The target was YaaL from Salisediminibacterium, possibly a single domain of it.

Target sequence: MFSRKGKMRREKDAELIALLDRFKRQADEQDARIHQSVNASPEIERQSKLARAKYYFLLREARHRRTRFQ

Starting nanobody, numbered sequentially along the chain: QVQLQESGGGLVQAGGSLRLSCAASERISDESVIGWFRQGPGKEREFAAAILLILDRTYYADSVKGRFTISRDNDKNTVYLQMNSLKPDDTAVYYCAAARLGNFIFRSSPKRYDYWGQGTQVTVSS

Folding the sequences together gives this model.
Amino acid sequence: MFSRKGKMRREKDAELIALLDRFKRQADEQDARIHQSVNASPEIERQSKLARAKYYFLLREARHRRTRFQ
Amino acid sequence: QVQLQESGGGLVQAGGSLRLSCAASERISDESVIGWFRQGPGKEREFAAAILLILDRTYYADSVKGRFTISRDNDKNTVYLQMNSLKPDDTAVYYCAAARLGNFIFRSSPKRYDYWGQGTQVTVSS
């Protein structure tokens, strides 16, 4: 029989990584949008900064989680 | 471009131990998954172990669970595979590889790893 705690932790890890991957893809897509634009509007630049900030925030949370569960 | 180099392979008797090292040419981002794969004679390359660096979590194939331990050093340039209780069936060329974080759920698939070492031979005699 597999441990419920071990299975639940693996599921939580996968969920966090999936969210990190989604935020990274969104940030990269916004960066690509700016790169393709000769004159990116202020709104496009704002969306790009927000997407990157969400990704970096989640990375920071993942690293803090690592430290707590040594 | 990251370059990976394995070392620590050799000839060992069954029941023995070996420690493999995977050295990277530059600091490995914690946005990486580092995996160990092996390829025995006439077999396909198969997953042995992986470490998810962002969470410092380790994952193992059922065939090596309890015998192998993947770890890393504090400077993040080297990942290790400690292999204990070795069996003749563990004889293989061992490869380390690196993948992007987003490929974590596919960590057992060689096709999802972007960077590979050259391999180190491990031979376990009976």

All structures and binding outcomes here were computed, and none was measured.

The first step was E31Y+D56E. In the binder's CDR1, Glu31 hydrogen-bonded to target Tyr55 and rested against Leu59, while Asp56 in CDR2 touched target Arg66. The pair was computed to be unfavorable and was dropped. The variant could not be placed reliably, leaving the cause unclear.

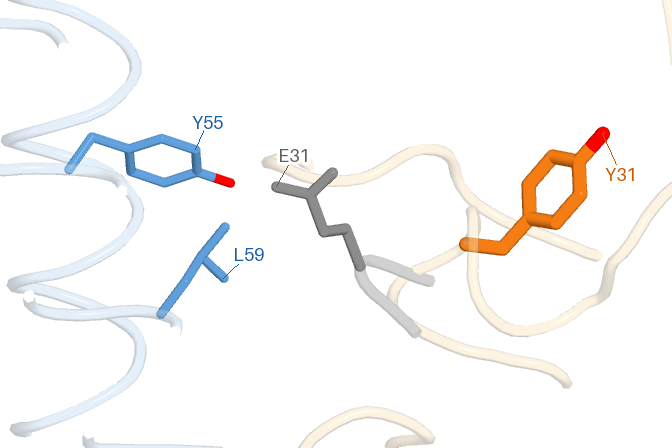
E31Y is overlaid on the earlier pose near target Tyr55 and Leu59, with the old side chain gray, the new one orange and target residues blue. The close-ups each come from a single predicted structure, whose polar contacts are dashed; the description keeps to bonds found in a majority of the models.

Next came F104G in CDR3, where the phenyl ring lay against target Ala14 and Ile17. Predicted binding improved, making this the best design so far. The binder shifted: the Gly104 backbone hydrogen-bonded to target Asp21, and binder Ile54 reached target Leu20, though Leu53 and Asp56 loosened their hold on target Arg66. Removing the ring probably let the loop's backbone approach Asp21.

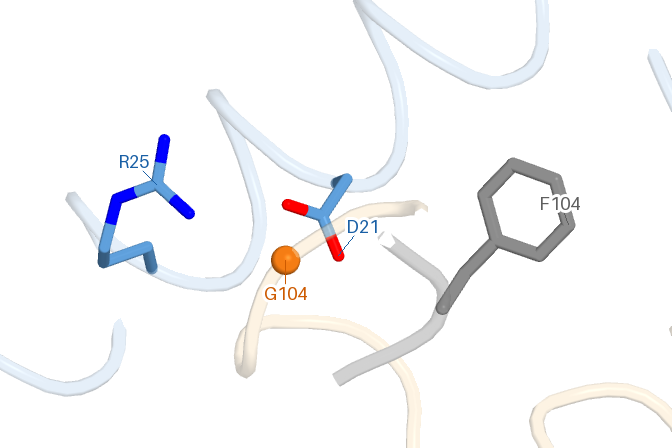
F104G is shown near target Asp21 and Arg25, with the old binder overlaid on the new pose.

In L53I+I105M, CDR2's Leu53 had only grazed target Arg66, and CDR3's Ile105 had contacted target Ala18 and Asp21. Predicted binding was essentially unchanged, so neither substitution was kept. Ile53 made a backbone hydrogen bond to Arg66 and Met105 traded Ala18 for Ile17, but binder Asp30 packed less against Arg66. Gains and losses may have cancelled.

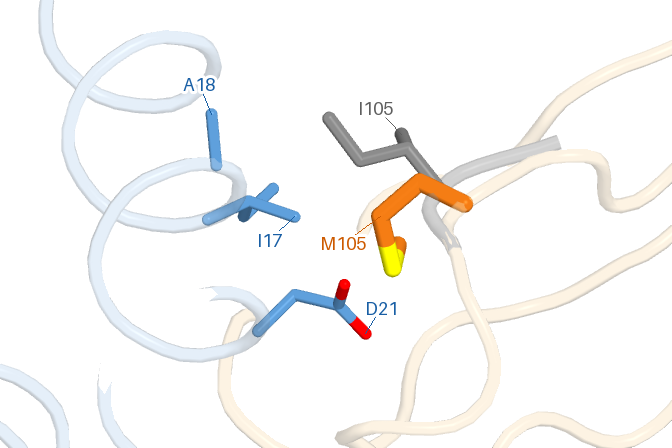
I105M is shown with target Ile17, Ala18 and Asp21.

L55W+D56E altered neighbors in CDR2: Leu55 sat against target Asp13, Leu16 and Ile17, while Asp56 brushed Arg66. This variant was predicted to bind worse. Trp55 additionally reached target Ala62 and Arg66, but Glu56 found no lasting partner, and binder Asp30 and Ile54 lost some packing. The large indole may have displaced nearby residues, although its effect was not isolated.

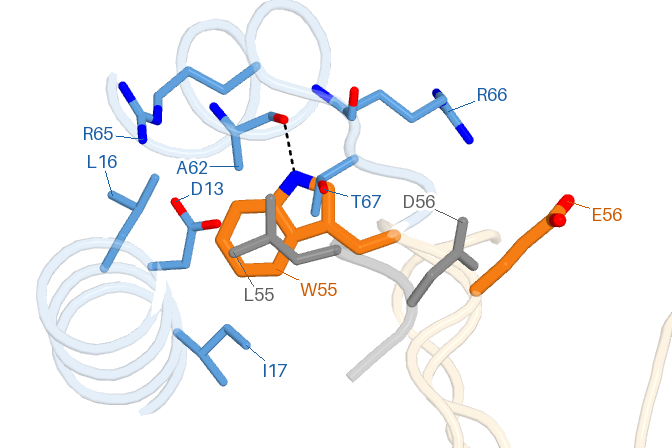
L55W+D56E is shown with target residues including Asp13, Leu16, Ile17, Ala62 and Arg66.

G102H placed a side chain on a CDR3 glycine whose backbone hydrogen-bonded to target Asp21. Predicted binding was sharply reduced, and no dependable pose emerged. A loop lying this close to the target helix may have had no room for histidine.

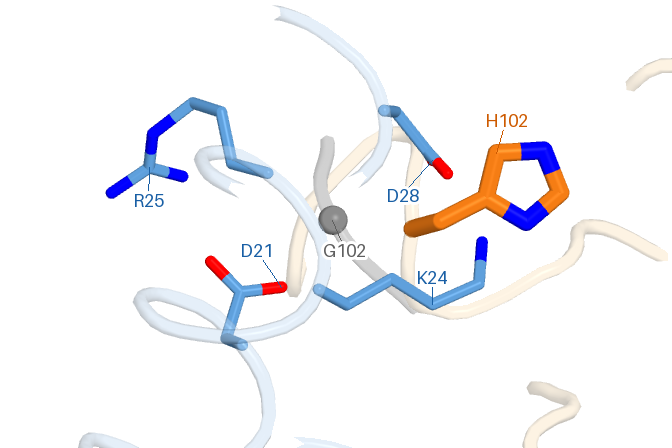
G102H is overlaid on the earlier pose near target Asp21, Lys24 and Arg25.

L55Y again replaced the leucine touching target Asp13, Leu16 and Ile17. It was computed to be unfavorable. Tyr55 hydrogen-bonded to Asp13 and reached Ala62 and Arg65, and binder Asp56 bonded to target Gln70. However, binder Ile54 and Arg57 lost hydrogen bonds to target Arg66 and Arg10, respectively. As with tryptophan, a ring seemed to add contacts at its neighbors' expense.

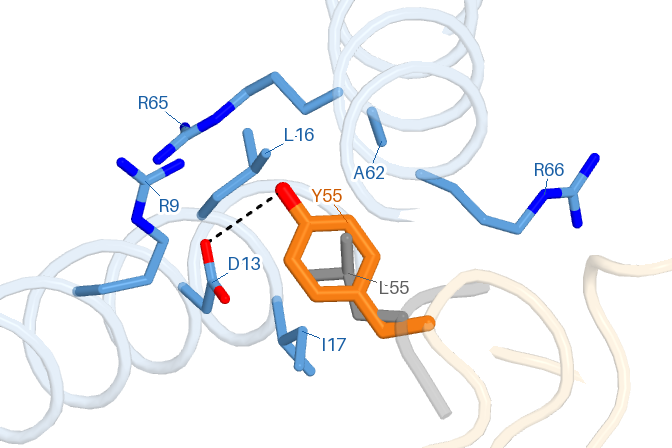
L55Y is shown with target residues including Asp13, Leu16, Ile17, Ala62 and Arg65.

L55Y+R107N combined the same replacement of Leu55 with a change at CDR3's Arg107, which lightly touched target Asp21. The combination was predicted to bind worse. Tyr55 repeated its contacts, Asn107 had no consistent partner, and binder Asp30 lost packing against target Arg66. Tyrosine alone could have accounted for the result.

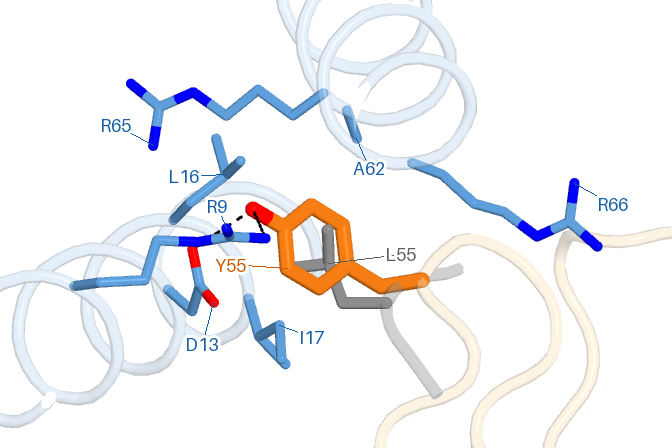
L55Y from this pair is shown near target Asp13, Leu16, Ile17, Ala62 and Arg65.

D30Y changed the CDR1 aspartate that formed salt bridges with target Arg63 and Arg66. The variant was predicted to bind far worse and had no trustworthy pose. Neutral tyrosine could not replace the carboxylate's charge, suggesting that this ion pairing anchored the binder.

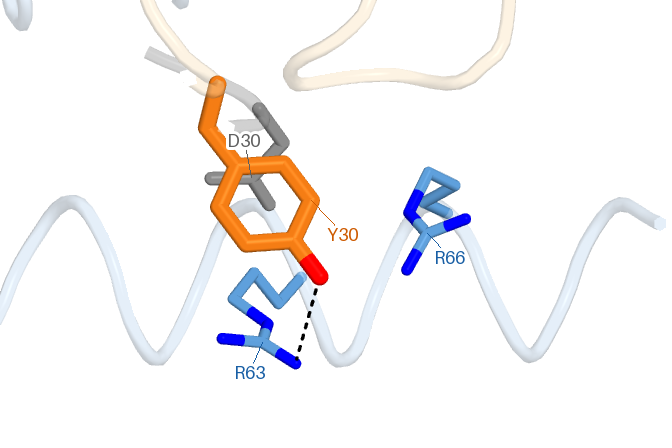
D30Y is shown with target Arg63 and Arg66.

The next step, L52I+L101G, involved CDR2's Leu52, which leaned on target Ile17, and CDR3's Leu101, whose backbone hydrogen-bonded to target Lys24. Predicted binding was greatly reduced, with the binder's placement uncertain. Isoleucine's branching might have spoiled the fit, or glycine might have loosened the loop; the pair could not distinguish these.

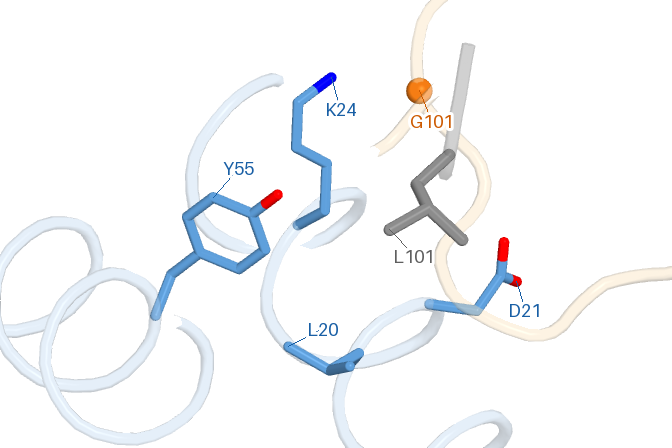
L101G is overlaid on the earlier pose near target Leu20, Asp21, Lys24 and Tyr55.

E31V+G102R replaced Glu31, the partner of target Tyr55 and Leu59, and Gly102, bonded through its backbone to target Asp21. This was computed to be strongly unfavorable, and no convincing complex formed. Valine could not supply glutamate's hydrogen bond, while arginine may have crowded the loop and met repulsion from target Lys24 and Arg25. Either could have been responsible.

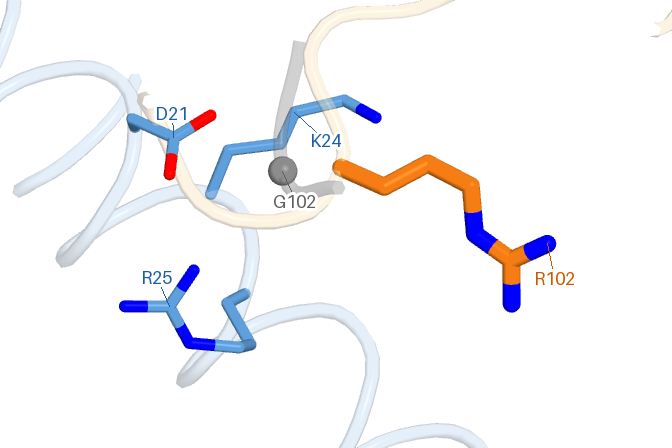
G102R is overlaid on the earlier pose near target Asp21, Lys24 and Arg25.

L52H+I105V changed Leu52, against target Ile17, and Ile105, against target Ala18 and Asp21. The design was predicted to bind much worse and could not be positioned reliably. A more polar histidine and a shorter valine may each have weakened nonpolar packing along that helix.

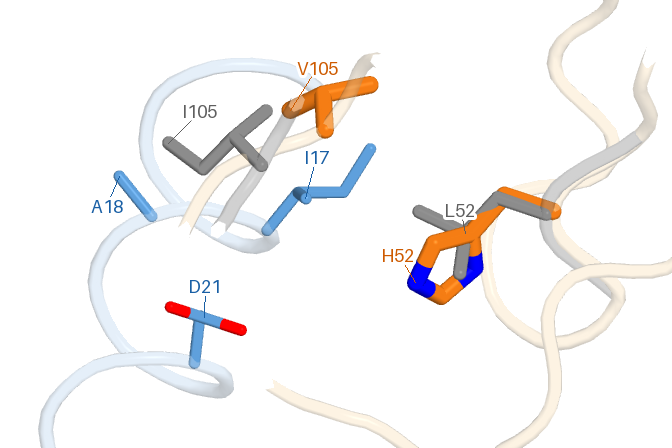
L52H+I105V is overlaid on the earlier pose near target Ile17, Ala18 and Asp21.

D56L+R107F replaced two charged residues that only skimmed the target, Asp56 at Arg66 and Arg107 at Asp21. Predicted binding improved, and both substitutions joined F104G in the best design so far. Leu56 settled against target Arg66 and Gln70, Phe107 met target Ile17, and binder Leu53 regained its backbone bond to Arg66. Nonpolar contact plausibly served better than marginal charges, though neither substitution could be credited alone.

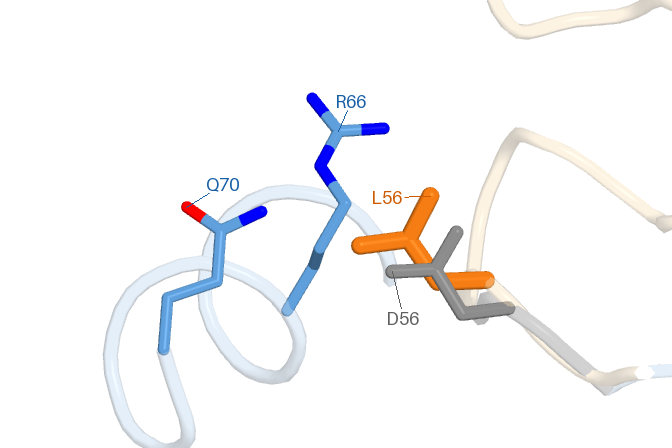
D56L is shown with target Arg66 and Gln70.

G104D was then made at the glycine whose backbone bonded to target Asp21. It was computed to be highly unfavorable, leaving no credible pose. Aspartate probably brought both bulk and a repelling charge to a close approach.

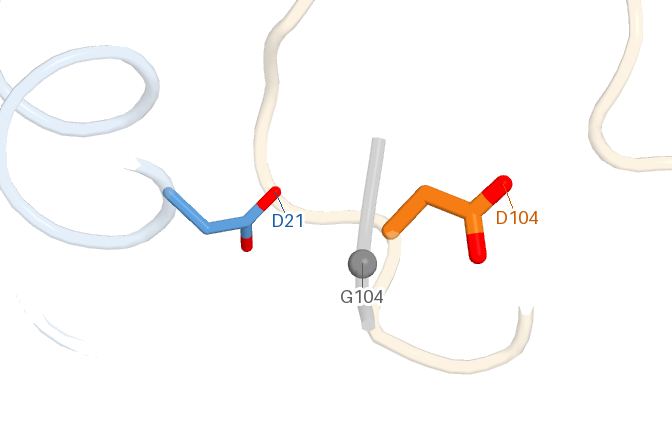
G104D is overlaid on the earlier pose beside target Asp21.

In R57Y+I105L, CDR2's Arg57 had been touching target Ile17, and Ile105 target Asp21. The pair was predicted to bind better and was carried forward. Tyr57 lay along target Arg10, Asp13, Ala14 and Ile17 and hydrogen-bonded to Arg10, as did the backbone of binder Thr58. Leu105 covered target Ile17, Ala18 and Asp21. Broader coverage of this helix likely outweighed the packing lost by binder Leu56 and Leu101.

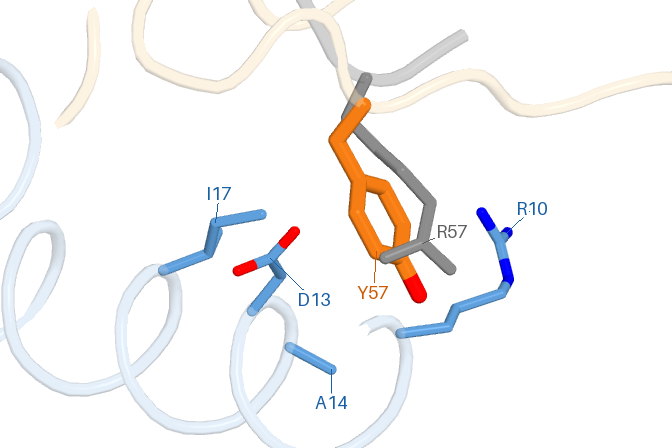
R57Y is shown with target Arg10, Asp13, Ala14 and Ile17.

Y57E+G104A replaced that tyrosine, spanning target Arg10 to Ile17, together with the glycine bonded to target Asp21. Predicted binding was severely reduced, and the pose was unresolved. Losing the ring, crowding CDR3 with a methyl group, or both could have explained it.

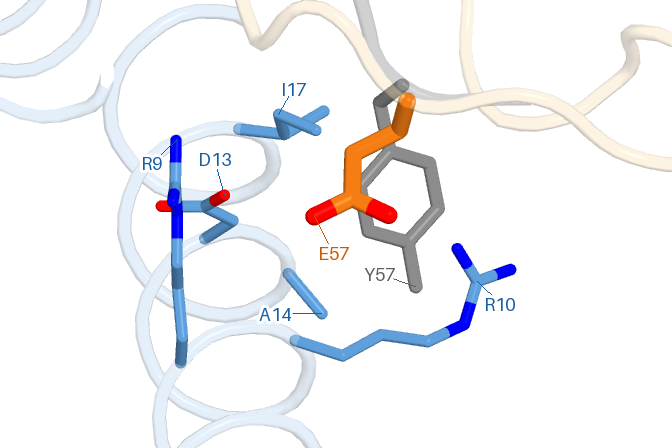
Y57E from this pair is overlaid on the earlier pose near target Arg10, Asp13, Ala14 and Ile17.

Y57E alone removed the same tyrosine contacts while retaining Gly104. It was predicted to bind far worse. Glu57 still touched target Ile17 but sat near the like-charged Asp13, and binder Thr58 lost its bond to target Arg10. A new salt bridge from binder Arg112 to target Asp21 and renewed Leu56 packing did not compensate. Lost coverage and repulsion were the likely causes, so the preceding result said little about Ala104.

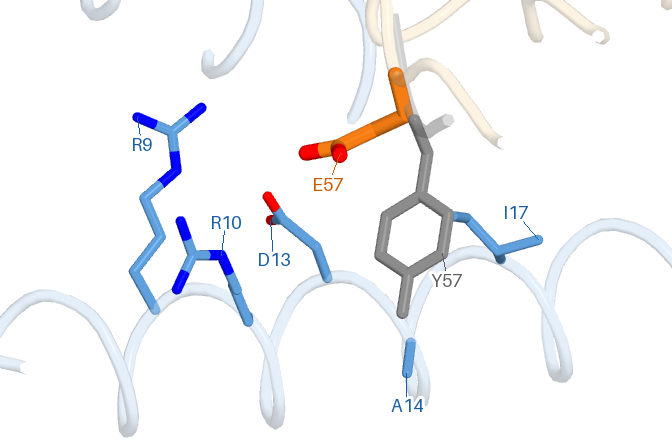
Y57E is shown with target Arg9, Arg10, Asp13, Ala14 and Ile17.

The best design overall carried D56L+R57Y+F104G+I105L+R107F. It was predicted to bind far better than the starting nanobody, with moderate confidence in the modelled interface.

Final sequence: QVQLQESGGGLVQAGGSLRLSCAASERISDESVIGWFRQGPGKEREFAAAILLILLYTYYADSVKGRFTISRDNDKNTVYLQMNSLKPDDTAVYYCAAARLGNGLFFSSPKRYDYWGQGTQVTVSS

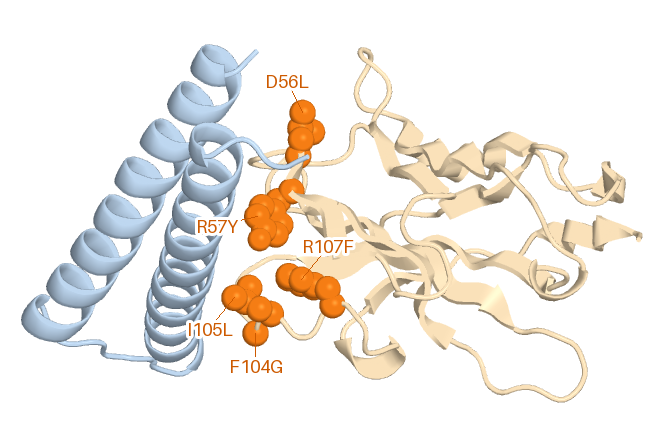
The final complex is shown with the target pale blue, the binder pale orange and the substituted side chains as orange spheres.

The predictions favored a binder that covered the target's helical surface around Ile17 with leucines at 52, 55 and 105 and tyrosine at 57, while Ile54 lay against target Leu20, Leu59, Ala62 and Arg63. They favored an acidic residue at binder position 30 for target Arg63 and Arg66, and retained Glu31 for target Tyr55. In CDR3, glycines at 102 and 104 appeared to let the backbone bond to target Asp21, with Leu101 bonding to target Lys24. Nonpolar residues at binder positions 56 and 107 helped as a pair, although neither was a prominent contact in the final model. The changes to avoid, by these predictions, were aromatic bulk at 55, loss of the charge at 30, larger side chains at 102 or 104, and acidic residues facing target Asp13 or Asp21.